Biochemist: The target is the bacterial CRISPR-associated protein Cas2: MANNLMISYDLNSPGQDYDAVISRIQSLGNWAKVHKSLWYVNSNYSAAQAADLVWGKMDRNDQLIVIDTTNNNANWYNLSDEVSGFIRQYWQR

The starting design is a nanobody: EVQLLESGGGEVQPGGSLRLSCAASGFTFSSYHMSWYRQAPGKQREWVSVIFTSGVTDYAESVKGRFTISRDNAKNTLYLQMSSLRAEDTAVYYCVRVYRGGTPRYPYNADYWGQGTLVTVKP

Co-folded model of the target and the binder:
């Protein structure tokens, strides 16, 4: 069963392998590039799985969020404690 | 106290197979990405494979199709099934816990290392 994933990132390191990150996102399913750093992917992966796979190609100072609109959840890496806390507090299930 | 204890290393002929195990204790095993690294004599430590908390896996190009990483969260155990072994796979293999905020590709994101288990593939 496929999920509607929205994937957004900040890539913050000079010389970073942006192609590896992009290729990994594209490998997750049927994709469209929405903005410079925002992608739609129709994917068989969950938000947690997709976030892990993409994060595996990123650097520690990058930021990532994957939102699954099909199952109403999200997974992220390296967002601030303030932002993370706010999302957790208000996320409707 | 965090402990990672590798086992299963040994000597093997080219083309052979081995299964490495890593017994983990002192932390909530299922909450951490886990990785294998290796170090051949005179070489730098090399990332081999990762299994994420979500269950997905990734591999270095040099081992794709030959090695399979897995975990058993009920037994707090990480595994590496190695097949089609080659002489260049000879190394000490390390079980590694990945810092939760880090990516598995970089050794500086490894917050705990096991003592290692030696794999020797005869020439």
């Amino acid at each position: 069963m496929a999920n509607n994933l929205m994937i957004s990132y900040d890539l913050n390191s000079p010389g970073q392998d942006y192609d590896a990150v992009i290729s990994r996102i594209q490998s997750l399913g049927n994709w469209a590039k929405v903005h410079k750093s925002l992608w739609y992917v129709n994917s068989n992966y969950s938000a947690a799985q997709a976030a892990d796979l993409v994060w595996g190609k990123m650097d520690r100072n990058d930021q990532l969020i994957v939102i699954d609109t099909t199952n109403n959840n999200a997974n992220w890496y390296n967002l601030s404690d303030e932002v993370s806390g706010f999302i957790r507090q208000y996320w409707q299930r | 106290e965090v402990q990672l204890l590798e086992s299963g290393g040994g000597e093997v002929q080219p083309g052979g197979s081995l299964r490495l195990s890593c017994a983990a204790s002192g932390f909530t095993f299922s909450s951490y990405h886990m990785s294998w690294y290796r170090q051949a004599p005179g070489k730098q430590r090399e990332w081999v494979s990762v299994i994420f908390t979500s269950g997905v896996t990734d591999y270095a190009e040099s081992v794709k199709g030959r090695f399979t990483i897995s975990r058993d969260n009920a037994k707090n155990t990480l595994y590496l099934q190695m097949s089609s072994l080659r002489a260049e796979d000879t190394a000490v293999y390390y079980c590694v816990r990945v810092y939760r905020g880090g990516t598995p590709r970089y050794p500086y994101n490894a917050d705990y290392w096991g003592q290692g288990t030696l794999v020797t593939v005869k020439p």

How does it sit?

Structural biologist: With each chain numbered sequentially, the nanobody's CDR2 lies against a Cas2 helix, with F52 on target D52, S54 hydrogen-bonded to that aspartate, and V56 against target Y45, Q49 and L53. Binder D58 pairs with target R24 and K57, H33 in CDR1 reaches target Y77, and CDR3 covers the target from W55 to R60. All structures and outcomes here come from computation, without experimental testing.

Biochemist: In CDR3, T103 rests on target W55 and D59 and hydrogen-bonds to the M58 backbone. What does T103V do?

Structural biologist: It is predicted to be tolerated, and the parent stays. Valine loses that bond but packs against target W55, M58, D59 and R60, while binder R105 gains a bond to the target's G56 backbone. These changes may balance out.

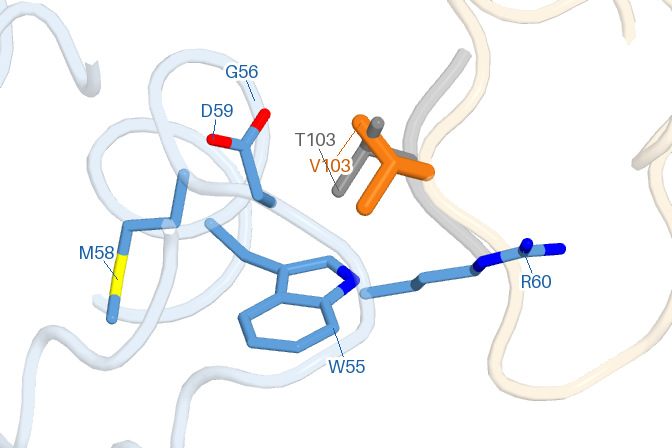
T103V beside target W55, G56, M58, D59 and R60, with the old side chain gray, the new orange and target residues blue. The close-ups each come from a single predicted structure, whose polar contacts are dashed; the discussion ignores those that don't recur across predictions.

Biochemist: What about H33W/Y106K/Y108E? H33 and Y106 hydrogen-bond to target Y77 and D59 respectively, and Y108 leans on target R60.

Structural biologist: Computed binding goes down sharply. No reliable pose emerges, so contacts cannot tell us which mutation is responsible.

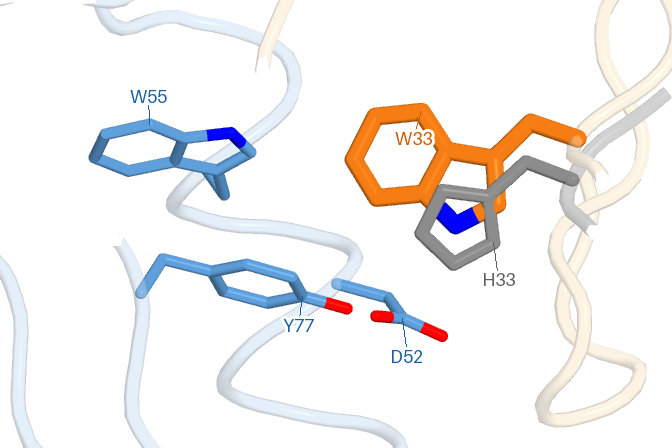
H33W with target D52, W55 and Y77.

Biochemist: And T103P/Y106K, replacing the side chains bonded to target M58 and D59?

Structural biologist: Predicted affinity is much higher, and this mutant becomes the parent. P103 nestles against target W55, M58, D59 and R60, while K106 only grazes D59. Binder G101 and Y108 gain hydrogen bonds to target W55 and D59 respectively. Proline may hold the loop in a fitting shape, though this pair alone cannot assign credit.

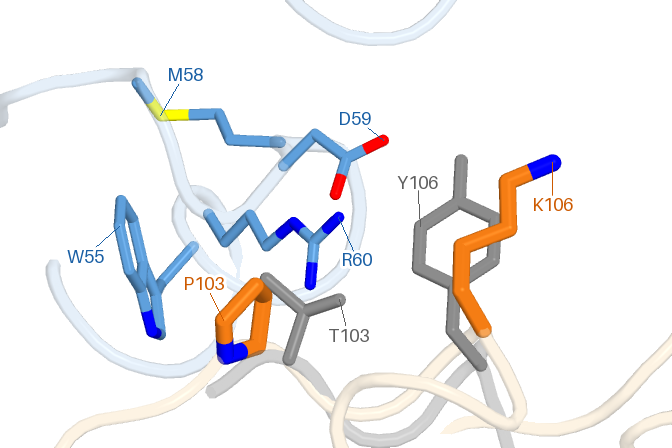
T103P/Y106K with target W55, M58, D59 and R60.

Biochemist: G101 now bonds to target W55 through its backbone, and N109 brushes target D59 and R60. How does G101V/N109E fare?

Structural biologist: It is predicted to be very damaging, and the nanobody cannot be placed with confidence. Valine might crowd a turn that needs glycine, but the glutamate could also be responsible.

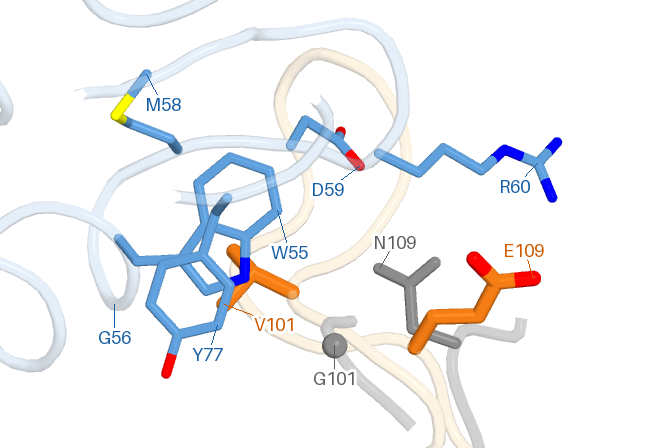
G101V/N109E laid onto the parent's pose, with target W55, G56, M58, D59, R60 and Y77.

Biochemist: F52R/G101D/R105S changes that glycine too, along with F52, which lies on target D52 and G56, and R105, on target G56 and K57. What happens?

Structural biologist: Predicted affinity is far lower. Without a trustworthy pose, lost aromatic packing and a disturbed glycine turn are only possibilities.

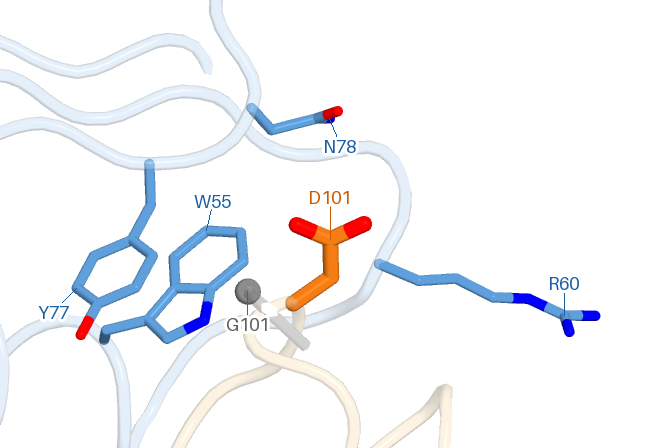
G101D laid onto the parent's pose, with target W55, R60, Y77 and N78.

Biochemist: The neighboring G102 also has a backbone bond to target W55. What about G102L?

Structural biologist: It is predicted to be harmless, though it is not carried forward. Leucine packs against target R60, perhaps offsetting the loss of both that bond and the one from binder Y108 to target D59.

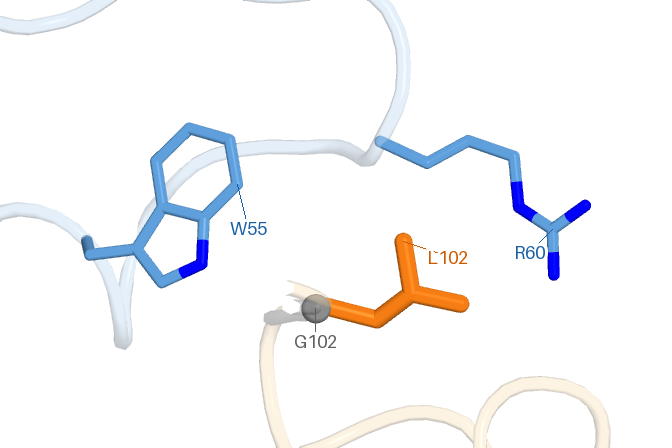
G102L with target W55 and R60.

Biochemist: Consider R105Y/Y108E/N109Y. R105 sits near the like charge of target K57, Y108 engages target D59 and R60, and N109 skims both.

Structural biologist: That combination is predicted to impair binding. Y105 keeps the arginine's packing, Y109 takes over the contacts E108 gives up, and binder Y99 meets target R60. However, binder D58 loses its salt bridge to target K57, and G102 its bond to target W55, which may outweigh the gains.

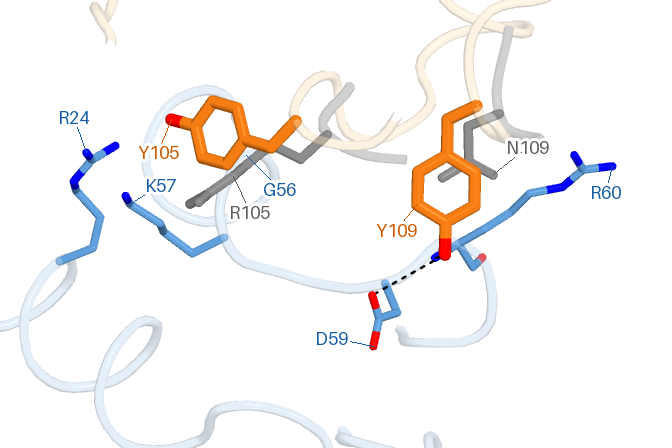
R105Y and N109Y with target R24, G56, K57, D59 and R60.

Biochemist: What if P103T restores threonine where proline meets target W55, M58, D59 and R60?

Structural biologist: Computed binding goes down. Threonine packs against only W55 and D59, and binder F52 loses contact with target G56. Since K106 remains, this isolates a contribution from proline, plausibly through broader packing and a stiffer backbone.

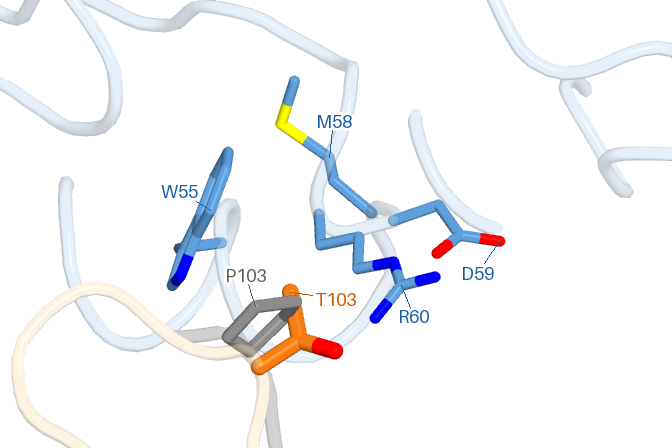
P103T with target W55, M58, D59 and R60.

Biochemist: Y99 in CDR3 hardly reaches target R60. What does Y99R do?

Structural biologist: It is predicted to be advantageous and joins the parent. Arginine makes no persistent target contact, so the contacts leave this gain unexplained.

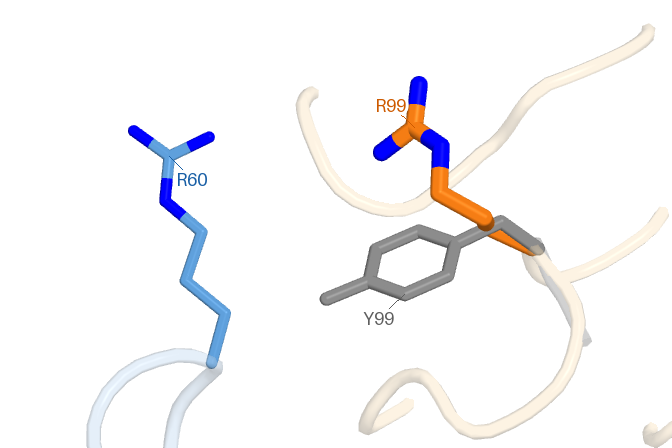
Y99R with target R60.

Biochemist: And V98I/G102N/Y108E? V98 has no stable contact with Cas2, G102 bonds to target W55, and Y108 bonds to target D59 while packing against it and R60.

Structural biologist: Computed binding goes up, and all three are carried forward. I98 still lacks a stable contact, N102 grazes target W55 and R60, and E108 just reaches R60. Binder R105, however, gains packing against target K57 and bonds to the G56 and K57 backbones. The loop may settle differently, but no single mutation can be credited.

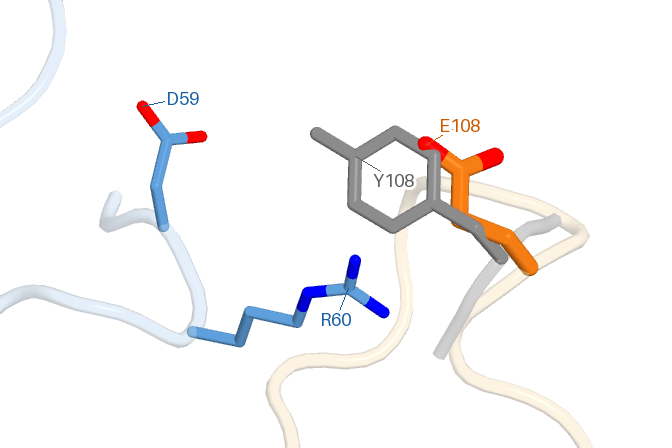
Y108E with target D59 and R60.

Biochemist: P103M/N109E replaces the proline lying across target W55 and M58 through R60, and an asparagine lightly touching R60. How does it compare?

Structural biologist: It is predicted to be very harmful. E109 forms a salt bridge with target R60, but methionine packs against only M58 and D59. Binder P104 leaves target G56, and K106 loses the salt bridge it makes with target D59 in this parent. A distorted loop may cost more than the new ion pair supplies.

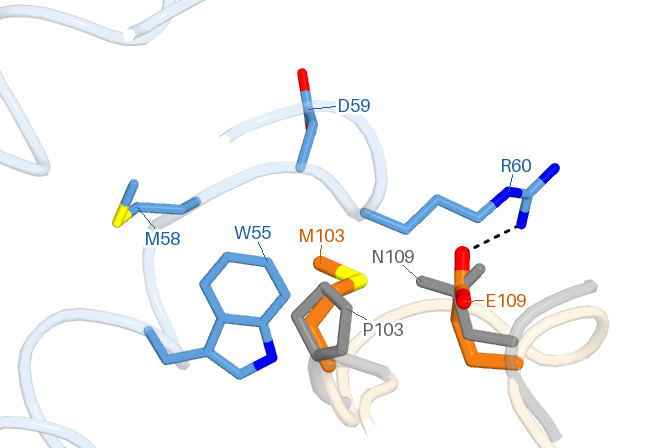
P103M/N109E with target W55, M58, D59 and R60.

Biochemist: E108 makes only glancing contact with target R60. What does reversing its charge with E108R do?

Structural biologist: Predicted affinity is about the same, so the parent keeps glutamate. Arginine lies against R60 despite their like charges, while binder R105 loses its backbone bonds and packing with the target. Charge at 108 seems to matter little here.

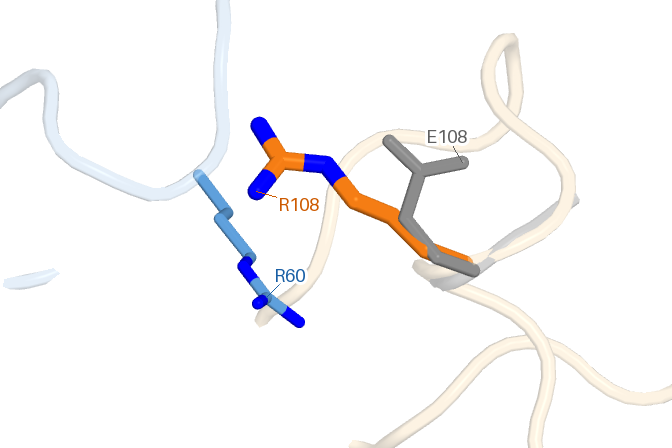
E108R with target R60.

Biochemist: In CDR2, D58 forms salt bridges with target R24 and K57. What about D58I?

Structural biologist: Computed binding drops steeply. Isoleucine finds target L53 and G56 but cannot pair with a charge. Binder V56 also leaves target Y45, and R105 loses its bonds to the target backbone. The salt bridges probably anchor this edge of the interface.

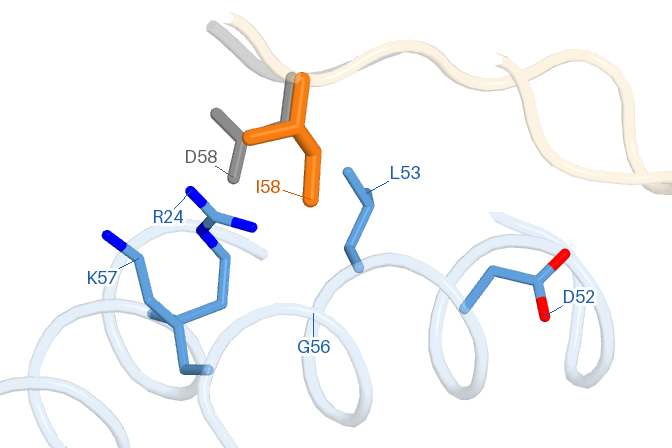
D58I with target R24, D52, L53, G56 and K57.

Biochemist: H33Y/D58L/R105Y changes that aspartate, the histidine bonded to target Y77, and the arginine bonded to target G56 and K57. What is the result?

Structural biologist: The mutant is predicted to impair binding severely and has no dependable pose. Losing the aspartate's charge is a plausible cause, though the three effects cannot be separated.

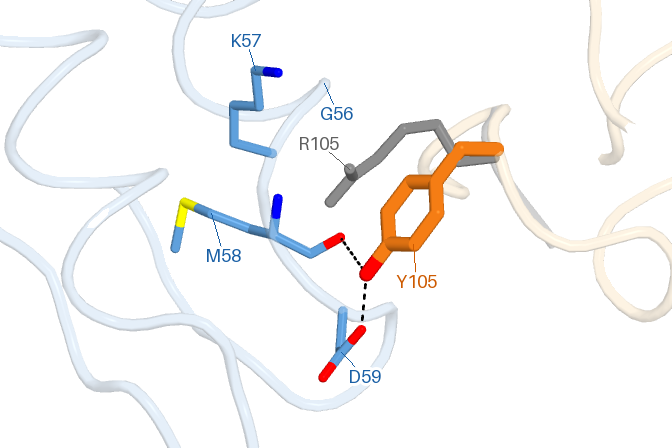
R105Y with target G56, K57, M58 and D59.

Biochemist: And H33Y alone, at the hydrogen bond to target Y77?

Structural biologist: Predicted affinity is much lower. Tyrosine still bonds to Y77 and even packs against it, but binder S54 loses its backbone bond to target D52, and binder K64 approaches the like charge of target R24. The larger ring may push CDR2 out of position.

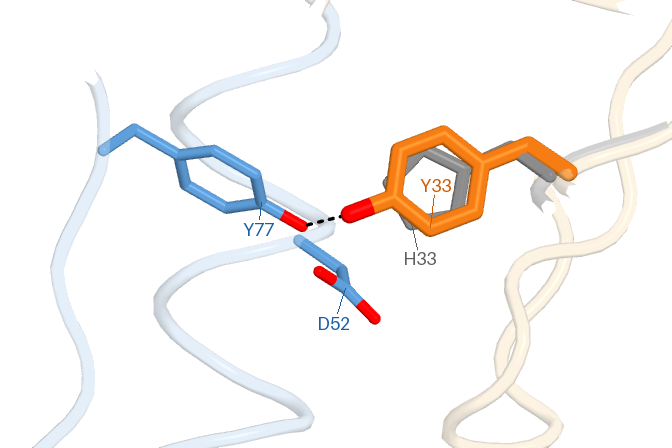
H33Y with target D52 and Y77.

Biochemist: What does P103S do in place of the ring touching target W55, M58, D59 and R60?

Structural biologist: It is predicted to be strongly damaging. Serine bonds to the M58 backbone but packs against only W55. Binder G101 and R105 lose their bonds to target W55 and G56 respectively. As with threonine, a hydroxyl seems a poor exchange for proline's shape and rigidity.

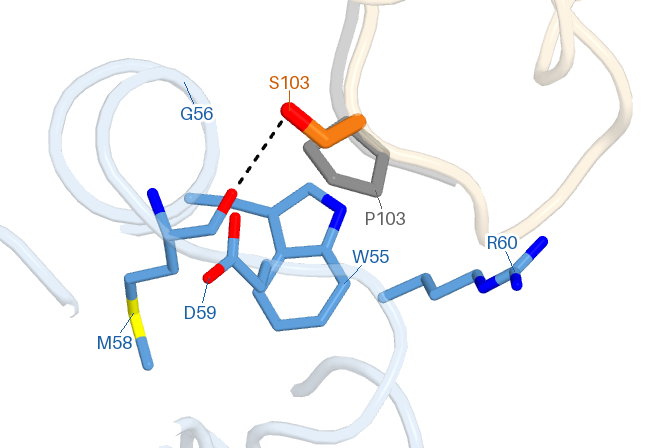
P103S with target W55, G56, M58, D59 and R60.

Biochemist: Which design comes out best overall?

Structural biologist: The one carrying V98I/Y99R/G102N/T103P/Y106K/Y108E, with a confidently modelled interface and far higher predicted affinity than the start: EVQLLESGGGEVQPGGSLRLSCAASGFTFSSYHMSWYRQAPGKQREWVSVIFTSGVTDYAESVKGRFTISRDNAKNTLYLQMSSLRAEDTAVYYCVRIRRGNPPRKPENADYWGQGTLVTVKP

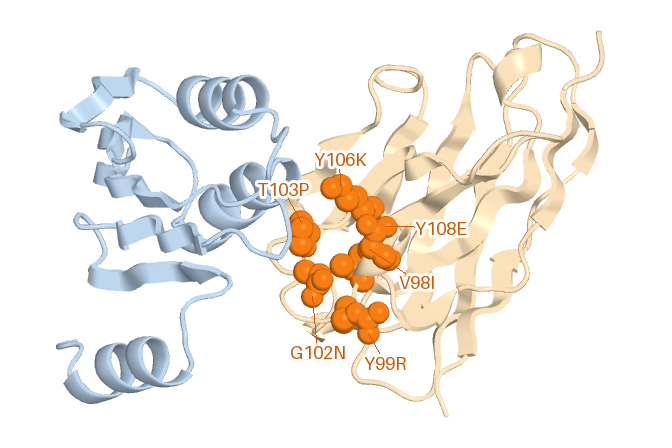
The final complex, with Cas2 pale blue, the nanobody pale orange and side chains that differ from the start as orange spheres.

Biochemist: So what does this target want from a binder?

Structural biologist: The predictions favor aspartate at binder position 58, pairing with target R24 and K57, and a compact histidine at 33 facing target Y77. Binder F52, S54 and V56 supply aromatic packing, hydrogen bonds and aliphatic packing along the helix, though none is varied alone.

In CDR3, they favor proline at 103, spread over target W55 and the following loop. With less direct support, they favor glycine at 101 bonding to target W55, arginine at 105 reaching the target backbone, and lysine at 106 pairing with target D59. Binder positions 102 and 108 are more permissive.

They argue against larger aromatics at 33, hydrophobic residues at 58, and giving up P103 or probably G101. An added contact is not expected to help if it unsettles the surrounding ones.